Interviewer: The target is a DUF4314 domain-containing protein from Crocosphaera, with this sequence: MNAEINRIKQKFPNGTRIELIALEDPYTKLKTGDTGTVDFVDDTGQIHMKWDTGSNLALIPGEDSFKIIEKPKSSTVL

The starting antibody Fv is: VH: QVQLVQSGAEVKKPGSSVKVSCKASGGTFRYSIISWVRQAPGQGLEWMGGIIVLYGTANYAQKFQGRVTITADESTSTAYMELSSLRSEDTAVYYCARTELRELYKGLDVWGKGTTVTVSS VL: QSVLTQPPSVSAAPGQKVTISCSGSSSNIGSHAVSWYQQLPGTAPKLLIYDNNKRPSGIPDRFSGSKSGTSATLGITGLQTGDEADYYCGTWDSSVSFAVVFGGGTKLTVL

Predicted complex (target, then binder):
Amino acid sequence: MNAEINRIKQKFPNGTRIELIALEDPYTKLKTGDTGTVDFVDDTGQIHMKWDTGSNLALIPGEDSFKIIEKPKSSTVL
Amino acid sequence: QVQLVQSGAEVKKPGSSVKVSCKASGGTFRYSIISWVRQAPGQGLEWMGGIIVLYGTANYAQKFQGRVTITADESTSTAYMELSSLRSEDTAVYYCARTELRELYKGLDVWGKGTTVTVSS
Amino acid sequence: QSVLTQPPSVSAAPGQKVTISCSGSSSNIGSHAVSWYQQLPGTAPKLLIYDNNKRPSGIPDRFSGSKSGTSATLGITGLQTGDEADYYCGTWDSSVSFAVVFGGGTKLTVL
Repeated sequence: MNAEINRIKQKFPNGTRIELIALEDPYTKLKTGDTGTVDFVDDTGQIHMKWDTGSNLALIPGEDSFKIIEKPKSSTVL
Repeated sequence: QVQLVQSGAEVKKPGSSVKVSCKASGGTFRYSIISWVRQAPGQGLEWMGGIIVLYGTANYAQKFQGRVTITADESTSTAYMELSSLRSEDTAVYYCARTELRELYKGLDVWGKGTTVTVSS
Repeated sequence: QSVLTQPPSVSAAPGQKVTISCSGSSSNIGSHAVSWYQQLPGTAPKLLIYDNNKRPSGIPDRFSGSKSGTSATLGITGLQTGDEADYYCGTWDSSVSFAVVFGGGTKLTVL
């Protein structure tokens, strides 16, 4: 469990850009193709998101489908 | 909408065990964390433990470690809390409460109505 | 004794404002979103404020929340006699992956 969570934390650092492929939640307004930025990975292994749509819905690895579209930048953007 | 229905009141003798159930309807039980919170008469809320249904992973407050067992059954959408070696101090209302696994920032957003457990000789 | 510290009671007259403080540490309030729960007499707790300052549907905007550092505050304006209740802060604690810690509760009396 901890080794898998650490692997997820390493793969999805803060700033990683994600595209949603599929997510099973009947109440979300997120759709296939929506994009967002990883905030952090919690100690249960869920990927907390700041979606461009404004949603904060987290991703469950192994249950939800998504892909990395851009690695995080190393500098402050402004 | 999610609802949590708890089993009925229990009267128990010291040294025995109690098992309280919490049946969920609505939402997706698989993606829930079910917490158990108790409240002794005139006292505050006390977290006992919880279970991540998806993983079957339970964690317990140190105070209850070794006396409490929390389980979940996806086929019936029901979580259970069993407290053993009961004492009079365990007399309390026992609540189940839910957090959505994808929305930890919402805290305990749905609560059962509580199950009164009375431990007396 | 609770992990989070709240005043045991507060009171004010109808129409006035109160605040309820909640003090914790870096492992809880400092790292996690704070929720507030209202428990009316004889009832189960219900979620009042989540994610530090957001209201669930059905909660009027006279209830507000904020967080600074390791402390959180619940604000209630326009006090009504129906607001007499116990109020609890709660949050996750980093020492256990999904452990919840609560404050000791604050009894609000509307005089």

Designer: All structures and binding changes here are computed predictions, with no measurement to confirm them.

Interviewer: Numbering each chain sequentially, what does VH G56D do in CDR-H2?

Designer: Predicted affinity stays about the same, so the parent sequence, meaning the best design so far, keeps its glycine. Neither glycine nor aspartate makes a lasting contact with the target here, which suggests the added charge has no partner to attract or repel.

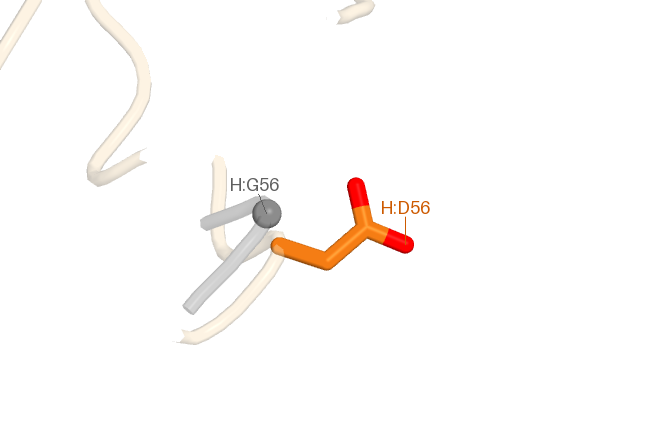
VH G56D, with the old residue in gray and the new in orange; target residues, blue in close-ups, are too distant to appear here. Dashes in these pictures mark polar contacts in a single prediction; the text goes by what most predictions agree on, which may be fewer bonds.

Interviewer: How about VH E103M in CDR-H3?

Designer: The mutant scores level with the parent sequence and is not kept. Both side chains rest against target Leu57. That contact probably relies on the carbon stem of glutamate more than on its charge, and the similarly flexible methionine can stand in.

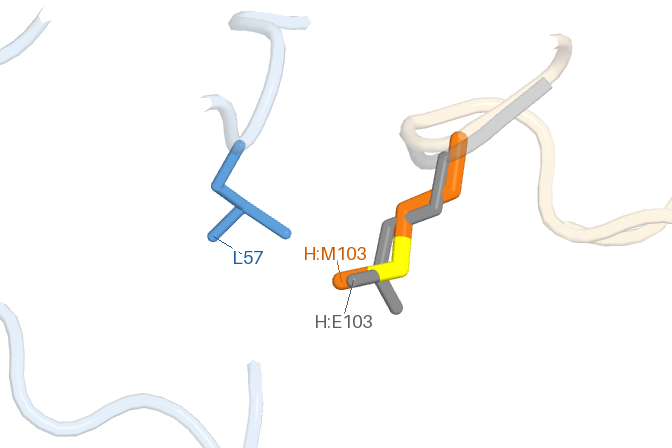
VH E103M beside target Leu57.

Interviewer: In the same loop, what happens with VH L101T?

Designer: Predicted affinity falls sharply, and leucine stays. VH Leu101 lies against target Gln46 and Ile60, whereas the mutant cannot be placed reliably on the target. Threonine is shorter, more polar and branched nearer the backbone, so it may fail to fill that space.

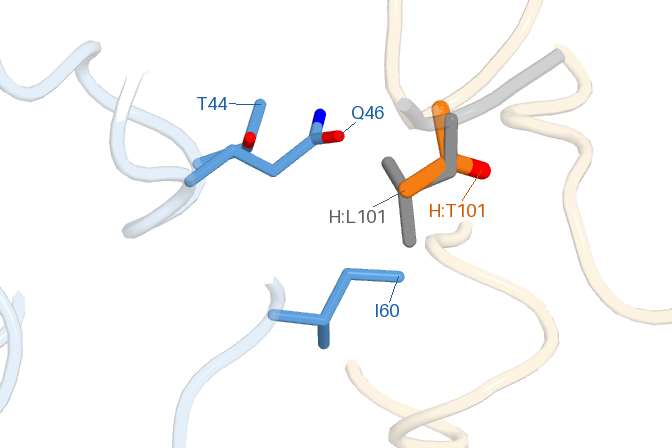
VH L101T with target Thr44, Gln46 and Ile60.

Interviewer: What is the prediction for VH Y55T in CDR-H2?

Designer: The replacement is expected to hurt and is dropped. VH Tyr55 leans on target Met1 and hydrogen-bonds to target Gln46, while threonine holds no consistent contact. It still has a hydroxyl, but presumably lacks the reach and packing surface of the ring.

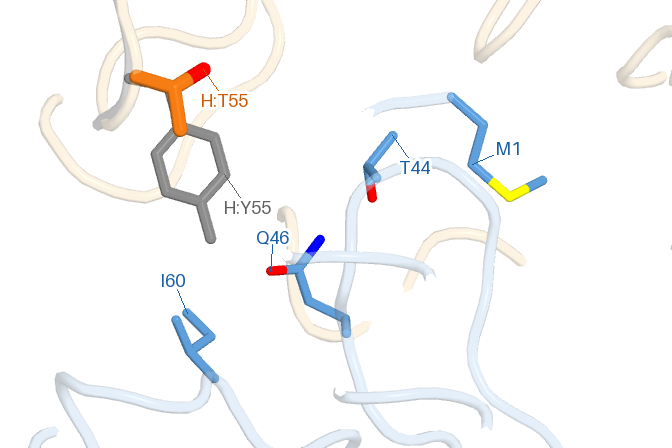
VH Y55T with target Met1, Thr44, Gln46 and Ile60.

Interviewer: And VH G27M in CDR-H1?

Designer: This mutant scores above the parent sequence and takes its place. Methionine only grazes target Tyr27, as glycine does, so the local contact doesn't explain the gain. Elsewhere, VH Arg102 acquires a salt bridge to target Asp25 and a hydrogen bond to the backbone of target Ala58. The benefit may be indirect, through a shift in how the loops sit.

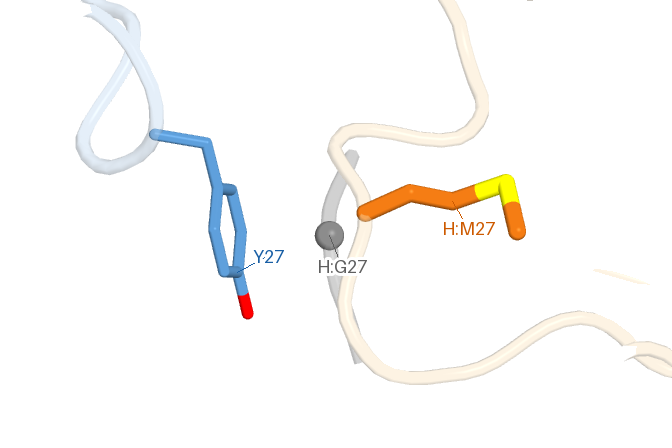
VH G27M beside target Tyr27.

Interviewer: What comes of pairing two CDR-H1 replacements, VH G26I/Y31F?

Designer: Together they are predicted to destabilize the complex, and neither is kept. VH Ile26 loses glycine's faint contact with target Tyr27. VH Phe31 still meets target Ile60 and Glu63, but it lacks tyrosine's hydroxyl, and the hydrogen bond to Glu63 goes, along with packing on target Asp25. VH Arg102 also gives up its newly gained bonds for a hydrogen bond to the backbone of target Glu24. The missing hydroxyl is a plausible cause, though the two effects cannot be separated.

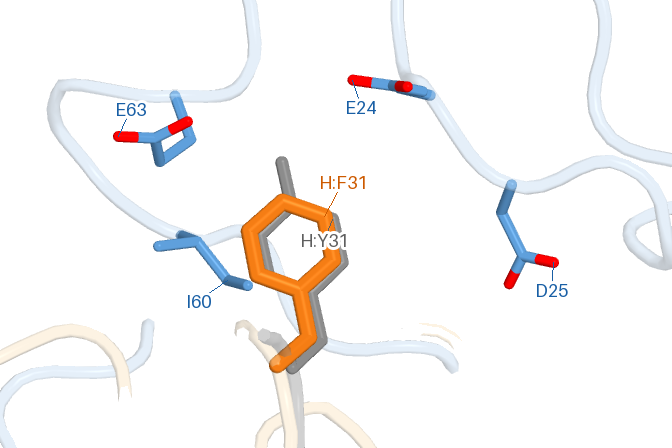
VH Y31F with target Glu24, Asp25, Ile60 and Glu63.

Interviewer: How does VH R30H/R102Y fare, spanning CDR-H1 and CDR-H3?

Designer: It scores far below the parent sequence, so both arginines remain. VH Arg30 forms a salt bridge with target Glu63, and VH Arg102 does so with target Asp25 and Asp64. The mutant has no trustworthy modelled position. Tyrosine is neutral and histidine mostly so, making them likely poor partners for this acidic surface, but the pair doesn't reveal each one's share.

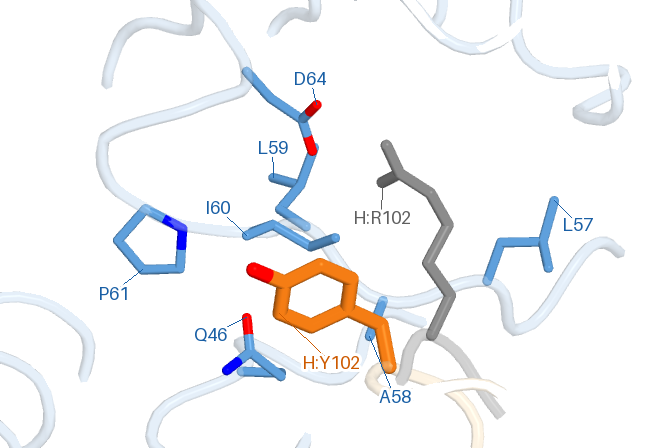
VH R102Y, overlaid on the parent sequence's pose, near target residues including Leu57, Ala58, Ile60 and Asp64.

Interviewer: What about VH I33V/L101M, in those same loops?

Designer: The pair is expected to hurt considerably and is set aside. The smaller VH Val33 loses a marginal contact with target Thr44. VH Met101 still touches target Gln46 and Ile60, but the hydrogen bond from VH Tyr55 to target Gln46 disappears. Altered hydrophobic shapes may disturb the neighbouring fit, and either replacement could be responsible.

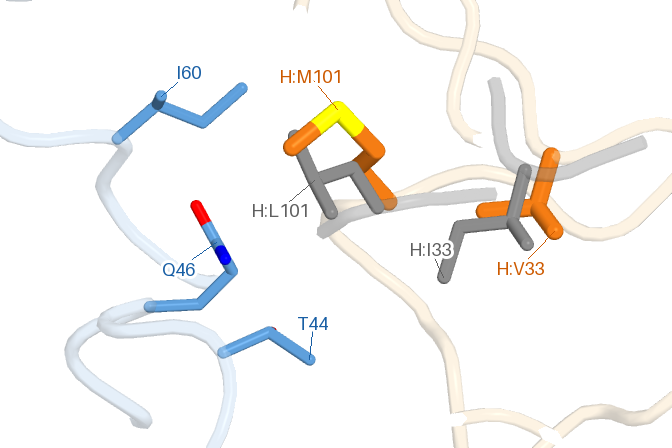
VH I33V/L101M with target Thr44, Gln46 and Ile60.

Interviewer: What does VH R102L do by itself?

Designer: It is predicted to destabilize the complex severely, and arginine is retained. Besides its salt bridges, VH Arg102 nestles against target Leu23, Ala58 and Ile60 and hydrogen-bonds to the Ala58 backbone. With leucine, no dependable binding arrangement emerges. Leucine offers hydrophobic surface but no charge or side-chain hydrogen bonds, so packing alone seems insufficient.

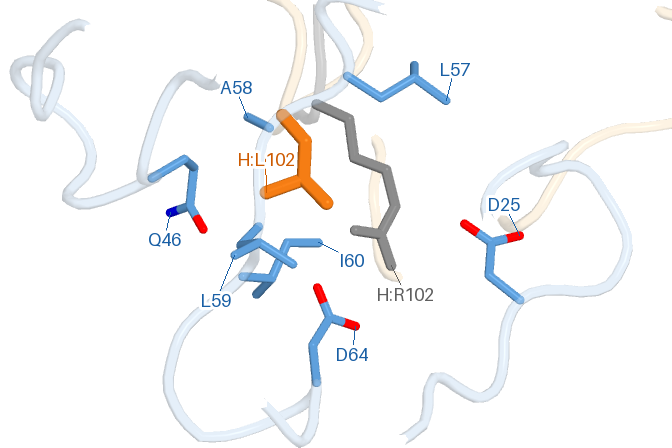
VH R102L, overlaid on the parent sequence's pose, near target residues including Asp25, Ala58, Ile60 and Asp64.

Interviewer: Back in CDR-H2, how does VH T57I compare?

Designer: There is no appreciable predicted change, so threonine stays. Both residues sit against target Met1. They share a branch next to the backbone, and making this contact more hydrophobic apparently adds little.

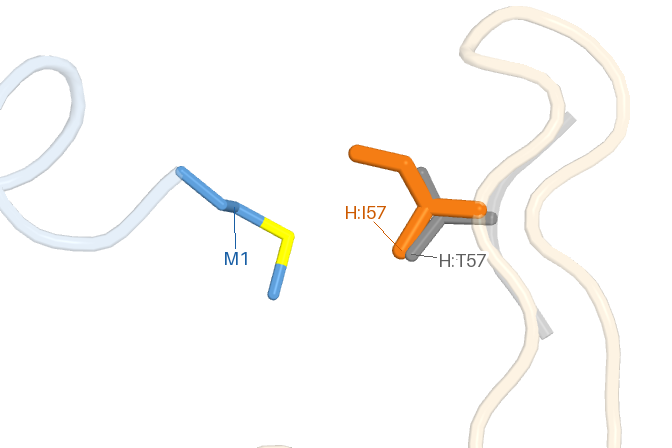
VH T57I beside target Met1.

Interviewer: And VH R30I in CDR-H1?

Designer: Predicted affinity falls, and the parent sequence stands. The salt bridge from VH Arg30 to target Glu63 gives way to a glancing touch from isoleucine. That charge pair appears useful, although the penalty is smaller than for replacing VH Arg102.

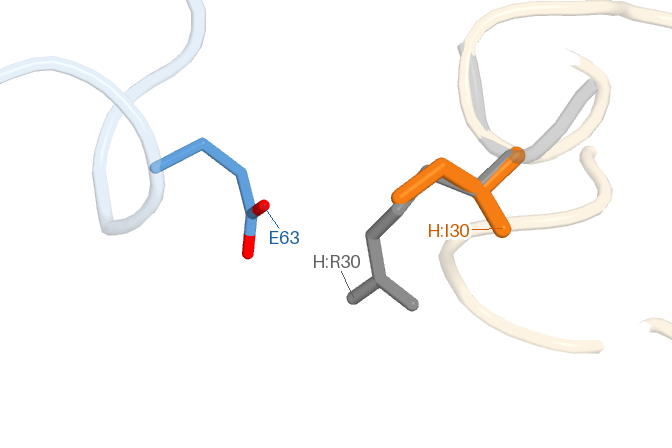
VH R30I beside target Glu63.

Interviewer: On the other chain, what follows from VL S97T in CDR-L3?

Designer: It scores about the same as the parent sequence and is not carried forward. Neither serine nor threonine engages the target steadily, so the extra methyl group probably has little to act on.

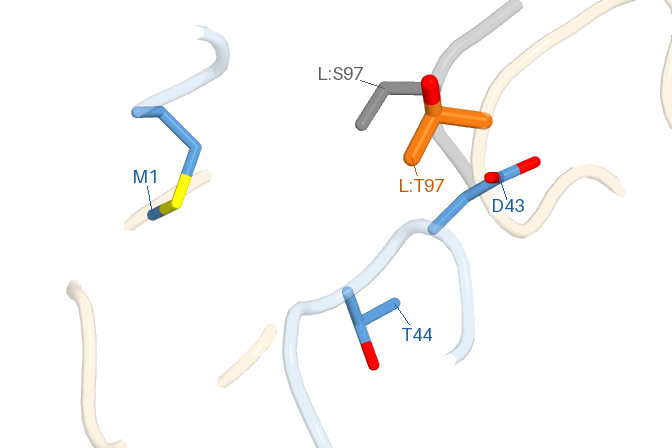
VL S97T with target Met1, Asp43 and Thr44.

Interviewer: How do the adjacent CDR-H3 replacements VH L104I/Y105R turn out?

Designer: Predicted affinity rises, and both enter the parent sequence. VH Ile104 keeps leucine's contact with target Asp42. VH Tyr105 lies against target His48 and Asn56, whereas the new arginine just brushes target Phe40. Meanwhile, VH Thr28 gains packing on target Asp25, and VH Tyr55 loses its contact with target Met1. Extra positive charge may suit this acidic site, but no new salt bridge appears, and neither replacement can be credited alone.

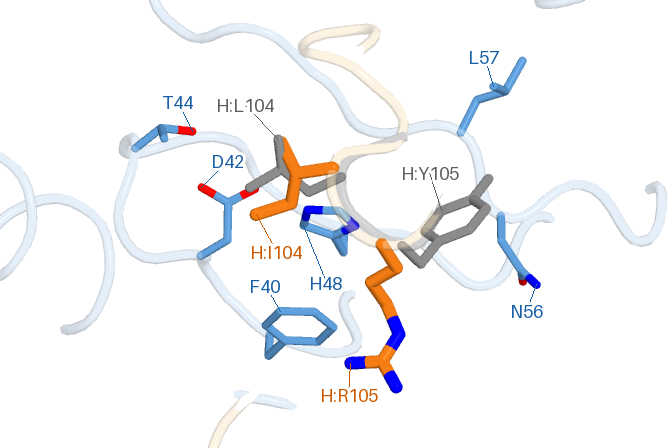
VH L104I/Y105R near target residues including Phe40, Asp42, His48 and Asn56.

Interviewer: What is the result for VH L101Y?

Designer: The mutant scores far below the new parent sequence and is discarded. Tyrosine keeps leucine's contacts with target Gln46 and Ile60, adds packing and hydrogen bonds at target Thr44, and bonds to Gln46 through its own backbone. VH Leu54 and VH Arg102 gain packing too. However, VH Thr28 stops packing on target Asp25, VH Ile52 leaves target Thr44, and VH Tyr55 loses its bond to target Gln46. The larger ring may make its contacts by displacing better ones.

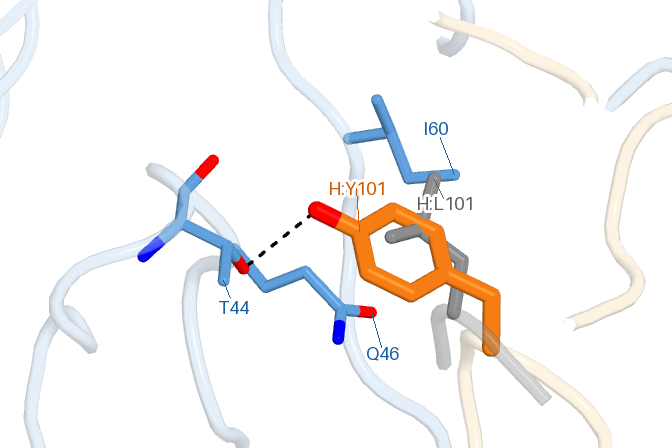
VH L101Y with target Thr44, Gln46 and Ile60.

Interviewer: And tyrosine further along that loop, VH E103Y?

Designer: This is expected to hurt a great deal, so glutamate remains. Either residue contacts target Leu57, and VH Arg102 gains contacts with Leu57 and the backbone of target Glu24. But target Asp25 loses its hydrogen bond and packing with VH Thr28, as well as its packing with VH Tyr31. Since methionine is tolerated here in the starting design, the likely problem is the rigid, bulky ring shifting the binder.

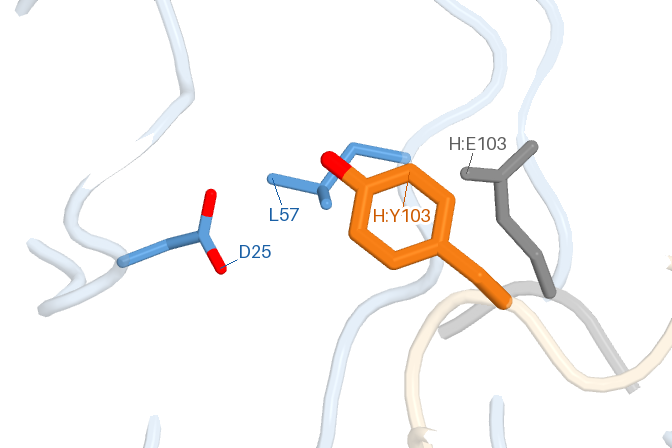
VH E103Y with target Asp25 and Leu57.

Interviewer: Where does VH L101A land?

Designer: Predicted affinity falls steeply, and leucine is kept again. The mutant has no convincing modelled fit, and alanine's methyl group is probably too short to reproduce the packing on target Gln46 and Ile60. With smaller and larger residues both faring poorly, this position seems to need leucine's particular size and shape.

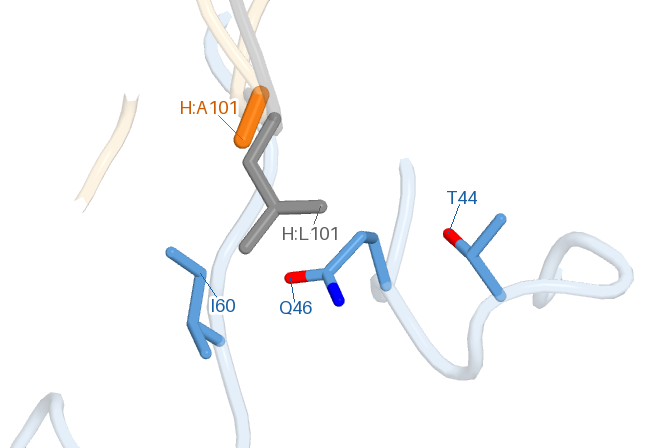
VH L101A with target Thr44, Gln46 and Ile60.

Interviewer: What about VH E100N, also in CDR-H3?

Designer: It is predicted to stabilize the complex and joins the parent sequence. Neither glutamate nor asparagine touches the target consistently. VH Tyr55 regains target Met1 while VH Thr28 loses packing on target Asp25, so the contacts offer no clear explanation. Removing a negative charge may ease longer-range repulsion from the acidic target.

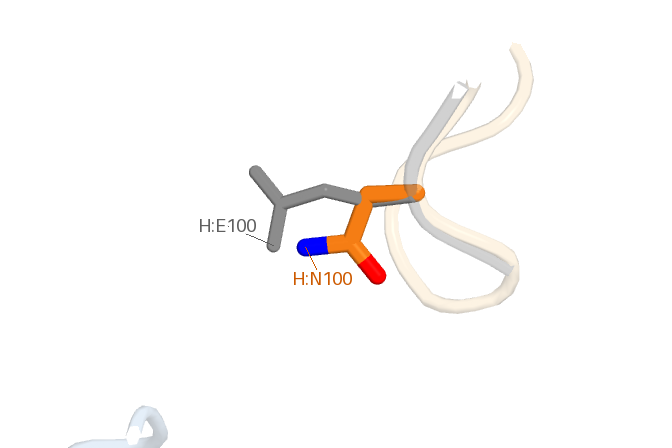
VH E100N, with no target residue near enough to be drawn.

Interviewer: Which design comes out best overall?

Designer: The one carrying VH G27M/E100N/L104I/Y105R, with VL unchanged. It scores far above the start, and its interface is predicted with confidence. Its sequence is: VH: QVQLVQSGAEVKKPGSSVKVSCKASGMTFRYSIISWVRQAPGQGLEWMGGIIVLYGTANYAQKFQGRVTITADESTSTAYMELSSLRSEDTAVYYCARTNLREIRKGLDVWGKGTTVTVSS VL: QSVLTQPPSVSAAPGQKVTISCSGSSSNIGSHAVSWYQQLPGTAPKLLIYDNNKRPSGIPDRFSGSKSGTSATLGITGLQTGDEADYYCGTWDSSVSFAVVFGGGTKLTVL

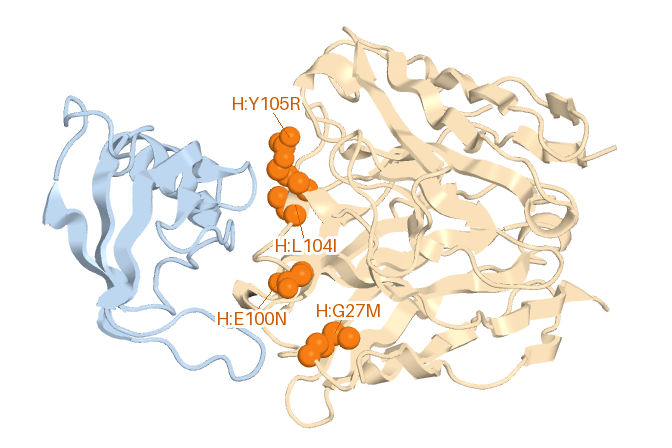
The whole final complex, with the target in pale blue, the binder in pale orange and the side chains of VH G27M/E100N/L104I/Y105R as orange spheres.

Interviewer: So what does this target want from a binder?

Designer: The predictions favor positive charge facing its acidic residues, together with closely fitted packing. In CDR-H3, that means VH Arg102 to pair with target Asp25 and Asp64 and bond to the backbone of target Ala58, and the medium-sized, hydrophobic VH Leu101 against target Gln46. They also favor VH Arg30 for target Glu63, and hydroxyl-bearing rings at VH Tyr55 for target Gln46 and, less certainly, VH Tyr31 for Glu63.

Around that core, the preferred residues are VH Met27 and the neutral VH Asn100, both perhaps acting indirectly, plus VH Ile104 and Arg105 as a pair, which in the final model rest on target Asp42 and Phe40. The replacements at VH Gly56, VH Thr57 and VL Ser97 make little difference. The predictions argue against removing the salt-bridging arginines, shortening VH Tyr55, putting a bulky ring in place of VH Glu103, or making VH Leu101 smaller or larger, even when the new side chain makes more contacts.